The target is a DUF2218 domain-containing protein from Rhodobacterales, or possibly a single domain of that protein.

Target sequence: MNVTTGKFATPNGSKFLQQLCKHFGHKREVSFTETEGTCAFDFGTAYMTADAEGLIVRFEYEDPALLERAHMVIDKHLARFAFREGFEAMHWDG

Starting design, a 68-residue minibinder: QFDPAFAEQYYKILVEELENPEEFGASAPPSEDEQEVLRLMREYLRLRRGGSRGLERRLRRVLRRIFQ

The two are predicted to dock like this:
């Protein structure tokens, strides 16, 4: 099991967490609160937390070749939801 | 109340998911609400604002169902 962790500093972490989870919940298994969320994808699972400092996404995935896809799924959606903040990408480890 | 900038961004997500489902993590077709956003936003953008009050009301309602 591989793990990548992204961080996005924002006062709106809970808003973005809920937008992500509400969108993905139309298509896949998701559970969330205002501060925690889990989104299951075919290639891995994203675990999200939000507080006043921002949003953290911990993505677990089985195929190491899919690191870039894990980043892209999150970054591409956040780029749309967080467009007013000029978001381009989370700060991913590694 | 209706946020046209947000609506356009969400429309782009839905279009990108249809065109590149693997890159955007889409494993299922769009839901009924998502299909309605696609249809209404295509018409909304074609009309270029101004004459779209009924479309804005319908878009606001469906987006609230998705994000409420």
């Amino acid at each position: 099991m591989n793990v990548t962790t992204g961080k996005f500093a924002t006062p709106n972490g809970s808003k973005f967490l809920q937008q992500l989870c509400k969108h993905f919940g139309h298509k896949r298994e998701v559970s969330f609160t205002e501060t925690e969320g889990t989104c299951a994808f075919d290639f891995g699972t994203a675990y999200m937390t939000a507080d006043a400092e921002g949003l953290i996404v911990r993505f677990e995935y089985e195929d190491p070749a899919l690191l870039e896809r894990a980043h892209m799924v999150i970054d591409k959606h956040l780029a749309r939801f967080a467009f007013r903040e000029g978001f381009e990408a989370m700060h991913w480890d590694g | 109340q209706f946020d046209p900038a947000f609506a356009e961004q969400y429309y782009k997500i839905l279009v990108e998911e249809l065109e590149n489902p693997e890159e955007f993590g889409a494993s299922a077709p769009p839901s009924e609400d998502e299909q309605e956003v696609l249809r209404l936003m295509r018409e909304y953008l074609r009309l270029r604002r101004g004459g779209s009050r009924g479309l804005e009301r319908r878009l606001r309602r469906v987006l609230r169902r998705i994000f409420q």

The site is largely helical and mixes basic and aromatic side chains. One stretch of the target contributes Q19, K22, H23, F24, H26 and K27, and another contributes R69, M72, V73, K76, H77, R80, F81, F83 and R84. Target R28 and F43 lie in loops, and F41 on a strand. The binder meets this surface with its first helix, the loop that follows, the beginning of its second helix and its C-terminal end.

All structures and outcomes here come from computational prediction, and none has been tested by experiment. Each variant is built on and compared with the incumbent, the best design up to that point. Substitutions always refer to the binder.

The first variant is Q9N/A28D. Binder Q9, in the first helix, hydrogen-bonds to target R80 and rests against R80 and F83, while binder A28, in the loop, only grazes target K27. The modelled interface improves, and the variant becomes the incumbent. N9 keeps the packing without the hydrogen bond, D28 forms a salt bridge with target R28, and binder S27 gains a hydrogen bond to target D42. The new charge pair is a plausible cause, although neither substitution is tried alone.

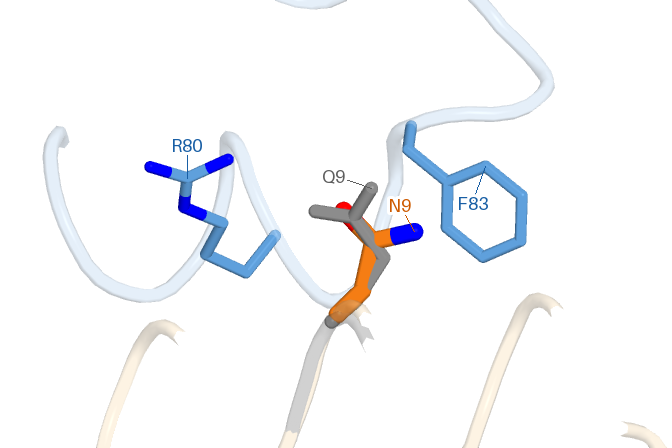
Q9N beside target R80 and F83, with the old side chain gray, the new one orange and target residues blue, as in all close-ups. Here and below, any dashes link polar atoms that lie close in one sampled model; the description keeps to bonds found in a majority of the models.

K12L/G25P alters the first helix and the loop. Binder K12 lies against target R80, like charge beside like, and G25 only brushes target R28, F41, F43 and V73. The pair is predicted to diminish binding and is dropped. L12 still contacts R80 and P25 reaches target F43 and R69, but binder S27 loses its bond to target D42. Any relief of charge repulsion appears insufficient to offset the costs.

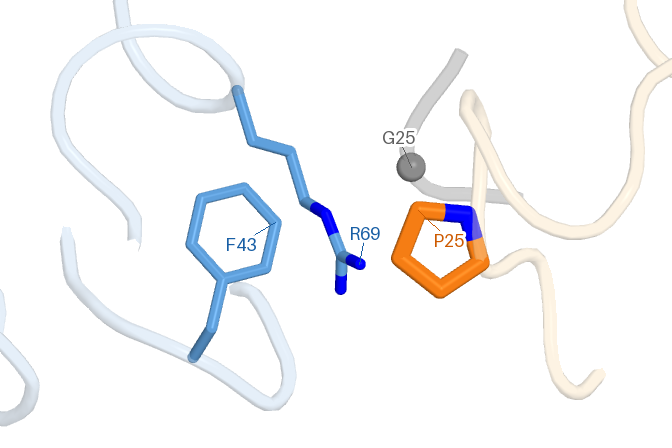
G25P with target F43 and R69, the old binder superimposed on the new pose.

G25P is next made alone, replacing the same lightly engaged glycine. The modelled interface deteriorates, so the incumbent stands. P25 again meets target F43 and R69, and the bond from binder S27 to target D42 again disappears. Proline is thus unfavorable in this background even without K12L, perhaps because it restricts the loop to a less suitable placement.

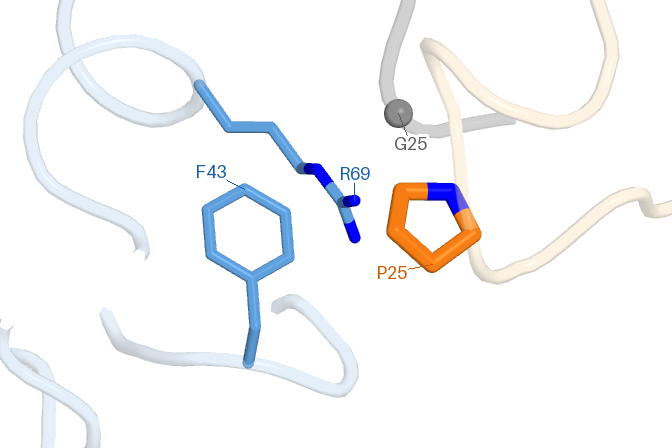
G25P as a single substitution near target F43 and R69, with the old binder overlaid on the new pose.

F6W enlarges a first-helix aromatic that sits against target F81. Predicted binding is essentially unchanged, and F6 stays. The tryptophan spans target F81 and F83, and binder F67 picks up target H23. The patch seems to have room for a larger ring without rewarding it.

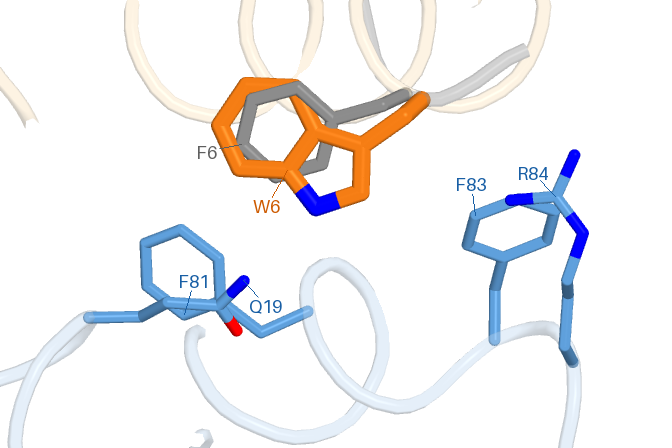
F6W among target Q19, F81, F83 and R84.

A5E places an acid in the first helix, where alanine contacts target F83. The modelled interface holds level, and the substitution is not adopted. E5 retains F83 and forms a salt bridge with target R84, while binder F6 gains F83 and binder S27 loses target D42. The bridge may add little because binder D3 already pairs with that arginine.

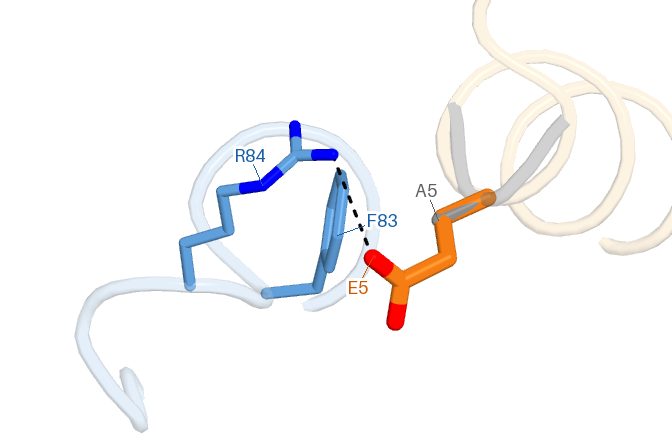
A5E next to target F83 and R84.

A5E/G25P/E34Q/S52R combines two earlier substitutions with two new ones. Binder A5 touches target F83, and G25 makes only glancing contacts. E34, in the second helix, hydrogen-bonds to target H23 and pairs with K27, while S52, in the third, has no lasting contact. This combination is predicted to boost binding, and all four substitutions pass into the new incumbent.

E5 bridges to target R84, and P25 now settles against target F41, F43 and V73, a more hydrophobic setting than it found before. Q34 gives up the salt bridge but bonds to both the side chain and the backbone of target H23. R52 stays off the interface. Since A5E alone is neutral and G25P alone unfavorable, the gain presumably comes from the other substitutions or from the way they act together.

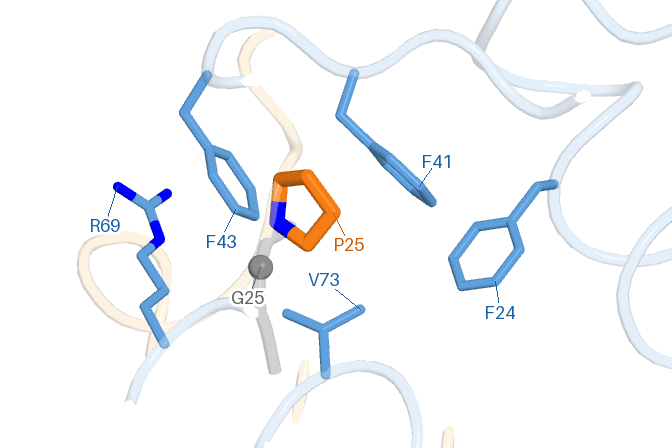
G25P with target F24, F41, F43, R69 and V73.

In N9D/F24W, the first position hydrogen-bonds to target R80 in the incumbent and leans on R80 and F83. The second, in the binder loop, lies against target M72, K76 and H77. The modelled interface deteriorates sharply, and both substitutions are discarded. D9 loses the hydrogen bond and F83, forming no salt bridge despite the neighboring arginine, and W24 loses M72. Either loss could matter, and added charge or bulk evidently does not guarantee a closer fit.

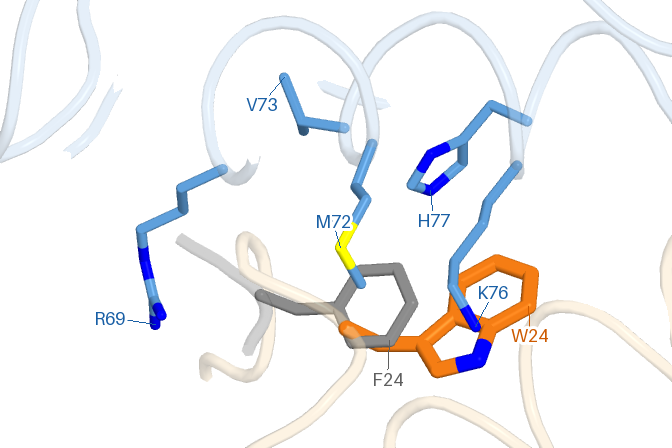
F24W with target R69, M72, V73, K76 and H77.

P25A removes the ring that nestles against target F41, F43 and V73. There is no appreciable change in predicted binding, and the incumbent keeps P25. Alanine holds the same contacts and adds a backbone hydrogen bond to target R28, while binder E22 pairs with target R69. In this background a small nonpolar residue seems sufficient.

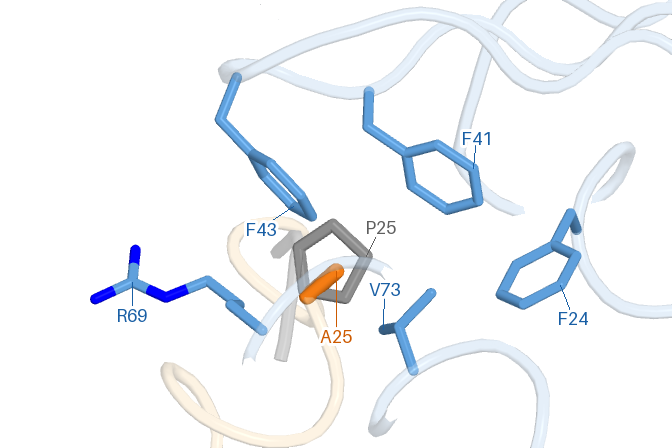
P25A amid target F24, F41, F43, R69 and V73.

N9G/L14F changes two first-helix residues: N9, which engages target R80 and F83, and L14, which scarcely reaches target H23. The variant is predicted to diminish binding severely and is rejected. The model finds no reliable placement for the binder, so new contacts cannot be read. Glycine removes an interface side chain and can weaken a helix, and phenylalanine might crowd its neighbors, but the two effects are not separated.

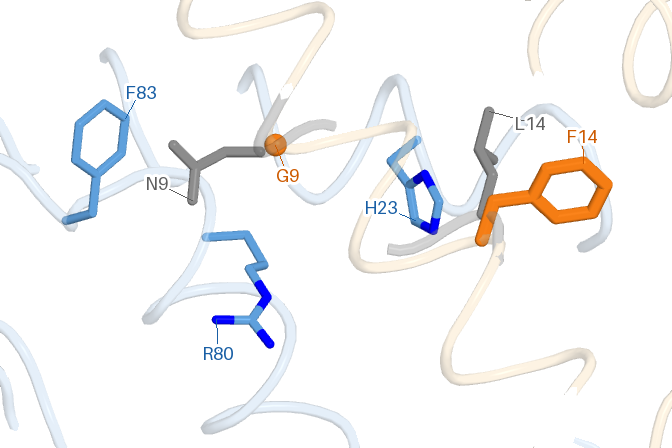
N9G and L14F with target H23, R80 and F83.

E22R/F67Y reverses a loop charge and adds a hydroxyl near the C-terminus. Binder E22 makes a backbone hydrogen bond with target R69, and F67 rests on target Q19 and F81 with a backbone bond to K22. The modelled interface deteriorates greatly, leaving the incumbent in place. All these contacts survive, and Y67 even adds packing against K22, so the contacts do not explain the result. Repulsion between the new arginine and target R69 is one possibility, and a poorly accommodated hydroxyl is another.

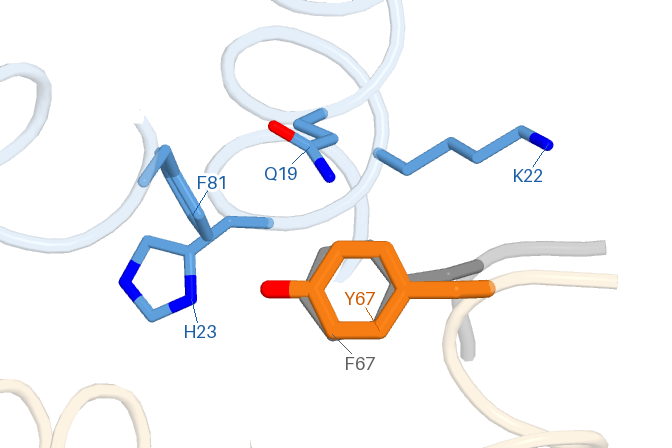
F67Y with target Q19, K22, H23 and F81.

A26V/I66L modifies two marginal contacts. Binder A26, in the loop, skims target K27, and I66, in the third helix, skims target K22 and H26. Predicted binding stays about where it was, and neither substitution is kept. V26 now packs against K27 and L66 against H26, while binder S31 slips off H26. These modest hydrophobic gains may simply balance the loss.

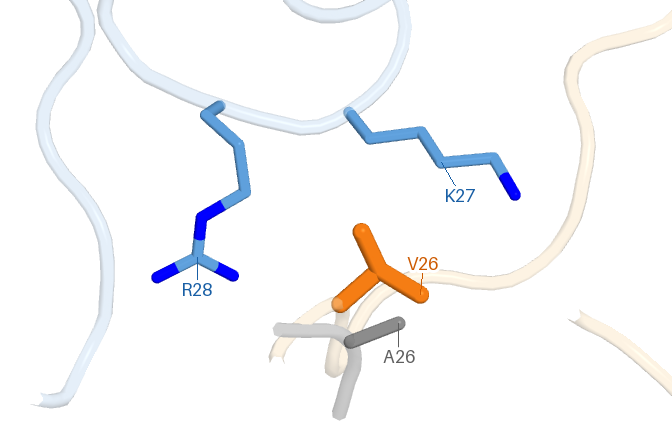
A26V beside target K27 and R28.

D3L/K12H/P21K/F24L spans the N-terminus, first helix and loop. Binder D3 pairs with target R84, K12 abuts target R80, P21 has no persistent partner, and F24 covers target M72, K76 and H77. The set is predicted to diminish binding and is not retained. L3 and K21 make no stable contact, H12 stays against R80, and L24 keeps only H77. The lost salt bridge and the reduced coverage at binder position 24 are both reasonable suspects.

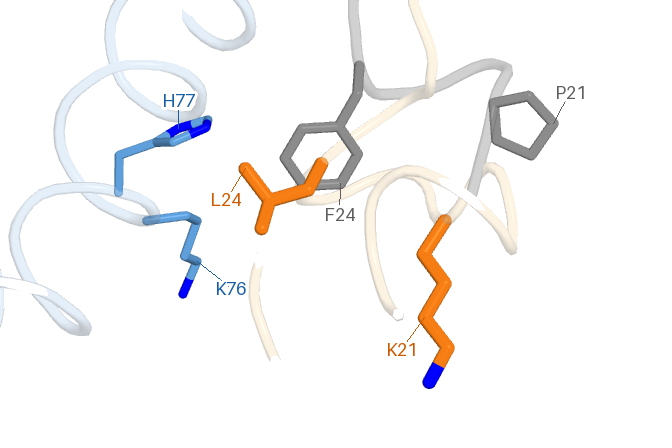
F24L and P21K with target K76 and H77, the old binder superimposed on the new pose.

E5D shortens the first-helix acid that contacts target F83 and pairs with R84. The modelled interface is neither better nor worse, so E5 remains. Aspartate preserves both interactions, suggesting that side-chain length matters little here.

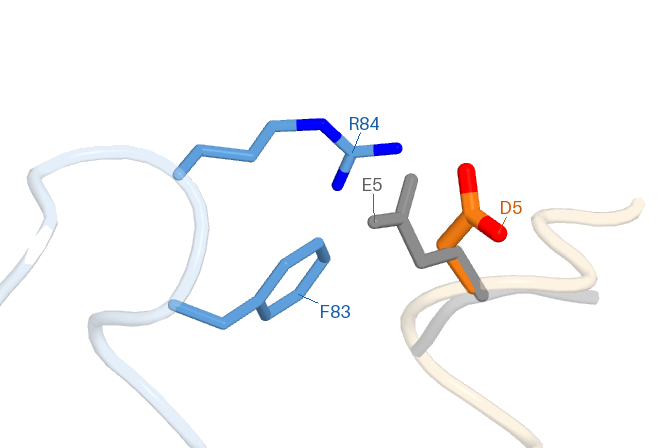
E5D next to target F83 and R84.

E16D/E17Q/D28E/F67I consists of outwardly conservative substitutions. In the first helix, E16 pairs with target K76, and E17 hydrogen-bonds to target H23 and H77 while pairing with K27. Binder D28 bridges to target R28, and F67 contacts target Q19, K22 and F81. Predicted binding diminishes steeply, and the incumbent is unchanged. D16 switches to target R80, Q17 retains only a faint contact with H77, E28 loses its bridge, and I67 touches only K22. No single culprit is isolated, but these positions appear collectively to depend on exact charge, reach and shape.

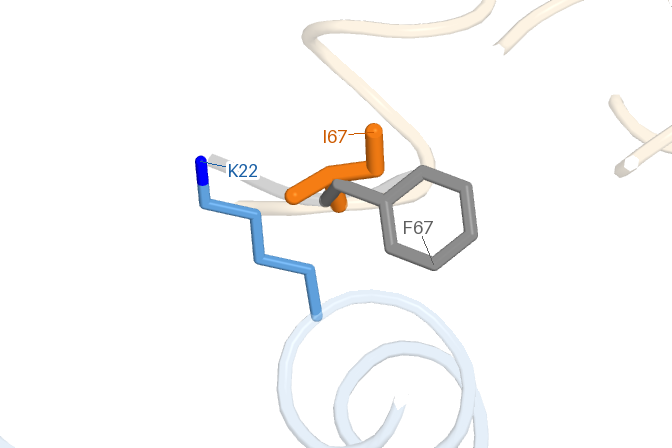
F67I near target K22, with the old binder overlaid on the new pose.

P29A replaces a loop proline at the fringe of target K27. The effect on the modelled interface is negligible, and P29 is retained. Alanine touches the lysine just as lightly, consistent with a peripheral position.

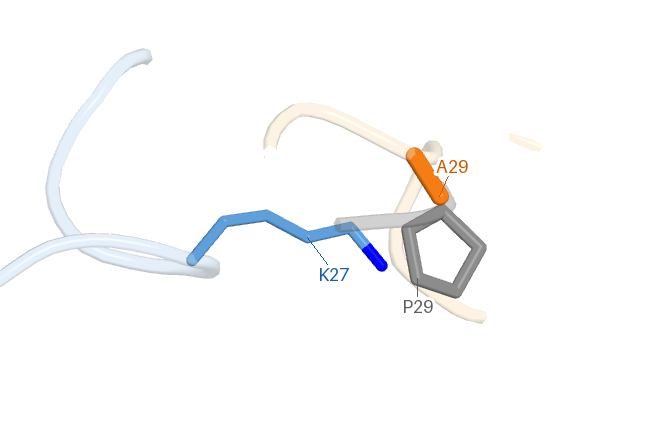
P29A beside target K27.

E5R/K12L/E17R/P21R introduces three arginines and a leucine. Binder E5 contacts target F83 and R84, K12 adjoins target R80, E17 links target H23, K27 and H77, and P21 has no regular contact. The modelled interface deteriorates drastically, and the variant is set aside. No dependable binding pose emerges. A likely reason is that two acids that paired with basic target residues have become positively charged themselves.

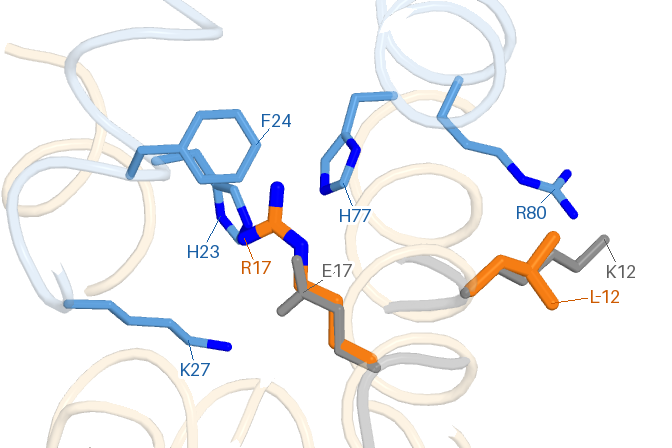
K12L and E17R with target H23, F24, K27, H77 and R80, the variant superimposed on the earlier design's pose.

D3E/E16L/E17S/Q34D redistributes the binder's acids. D3 pairs with target R84, E16 with target K76 and E17 with target K27, and both E17 and Q34 hydrogen-bond to target H23. The variant is predicted to diminish binding heavily and is not carried forward. Again the binder cannot be placed with confidence. Every variant that replaces E17 fares very poorly, which suggests that its polar network matters, although other substitutions always accompany it.

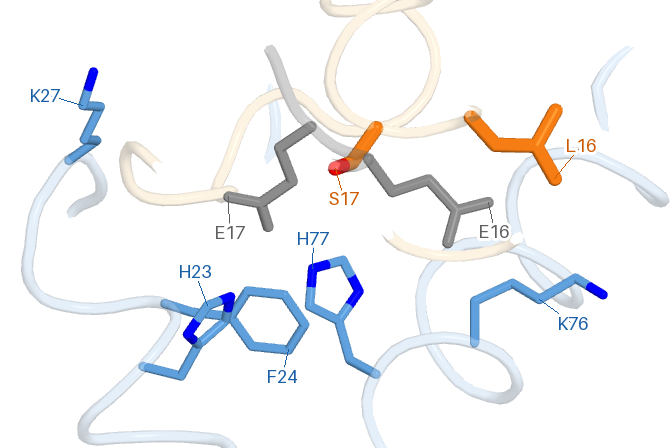
E17S and E16L with target H23, F24, K27, K76 and H77.

A26P places a second proline directly after binder P25, where alanine makes only slight contact with target K27. The modelled interface improves, and this variant takes over as incumbent. P26 packs against target F24, R28 and F41 and makes a backbone hydrogen bond with K27. Nearby, binder E23 and D28 gain backbone bonds with target K76 and K27, respectively, and binder S31 bonds to target H26. The gain belongs to this one substitution. The ring probably both reaches the aromatic patch and holds the loop in a productive shape, whereas valine here packed only against K27.

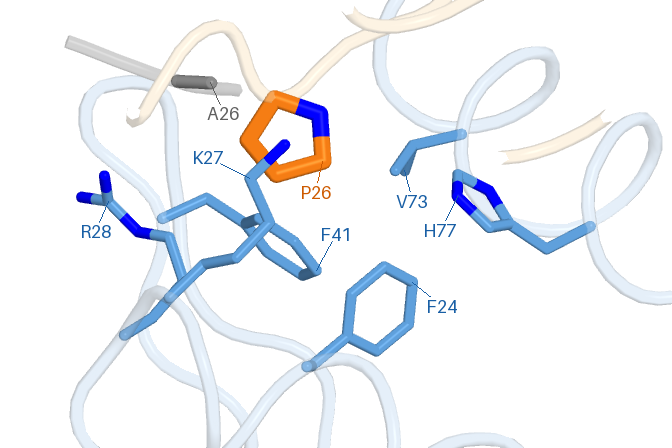
A26P among target F24, K27, R28, F41, V73 and H77.

S27M lengthens the adjacent loop residue, which has little contact beyond a graze of target K27. It is predicted to diminish binding, and the serine stays. M27 reaches target F24, K27 and R28, but binder P26 loses target F24, P25 loses target R69, and the backbone bond between binder E23 and target K76 disappears. Methionine appears to compete with its neighbor for the same surface and displace the loop.

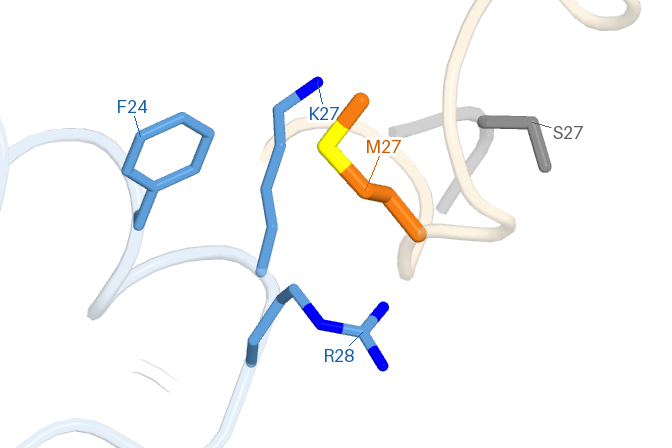
S27M with target F24, K27 and R28.

The best design overall is the incumbent carrying A5E/Q9N/G25P/A26P/A28D/E34Q/S52R. Its modelled interface is confidently placed and greatly improved over that of the starting design.

Final sequence: QFDPEFAENYYKILVEELENPEEFPPSDPPSEDQQEVLRLMREYLRLRRGGRRGLERRLRRVLRRIFQ

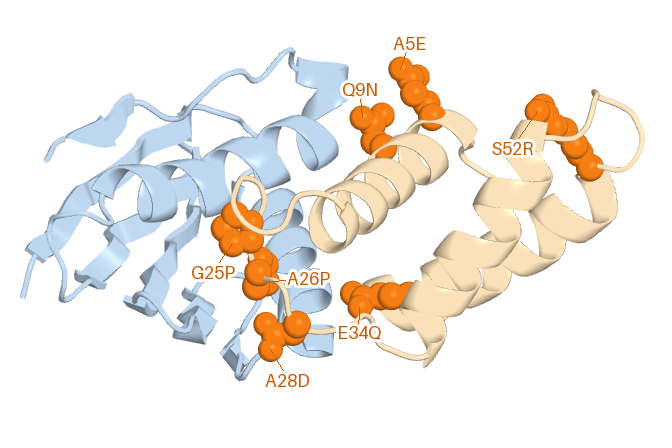
The whole final complex, with the target pale blue, the binder pale orange and side chains that differ from the start shown as orange spheres.

For this target, the predictions favor a binder that sets acids against the basic side chains and well-fitted nonpolar groups against the aromatic ones. The polar contacts center on binder E17, which links target H23, K27 and H77, with Y10 and Q34 also bonding to H23. Binder D28 pairs with target R28, and D3 with target R84, where a second acid at position 5 seems optional. Binder F6, Y10, I13 and F67 cover target F81, and N9 supplies a neutral amide beside target R80 and F83.

In the binder loop, the predictions favor phenylalanine at 24 against target K76 and H77, a small nonpolar residue at 25 once the surrounding sequence suits it, proline at 26 against target F24 and F41, and serine over methionine at 27. They disfavor variants that add arginines facing the basic surface, remove E17, or replace N9, F24 or F67, although that evidence comes from combined substitutions. Extra contacts alone are a poor guide, since bulkier side chains can gain them while leaving predicted binding unchanged or weaker.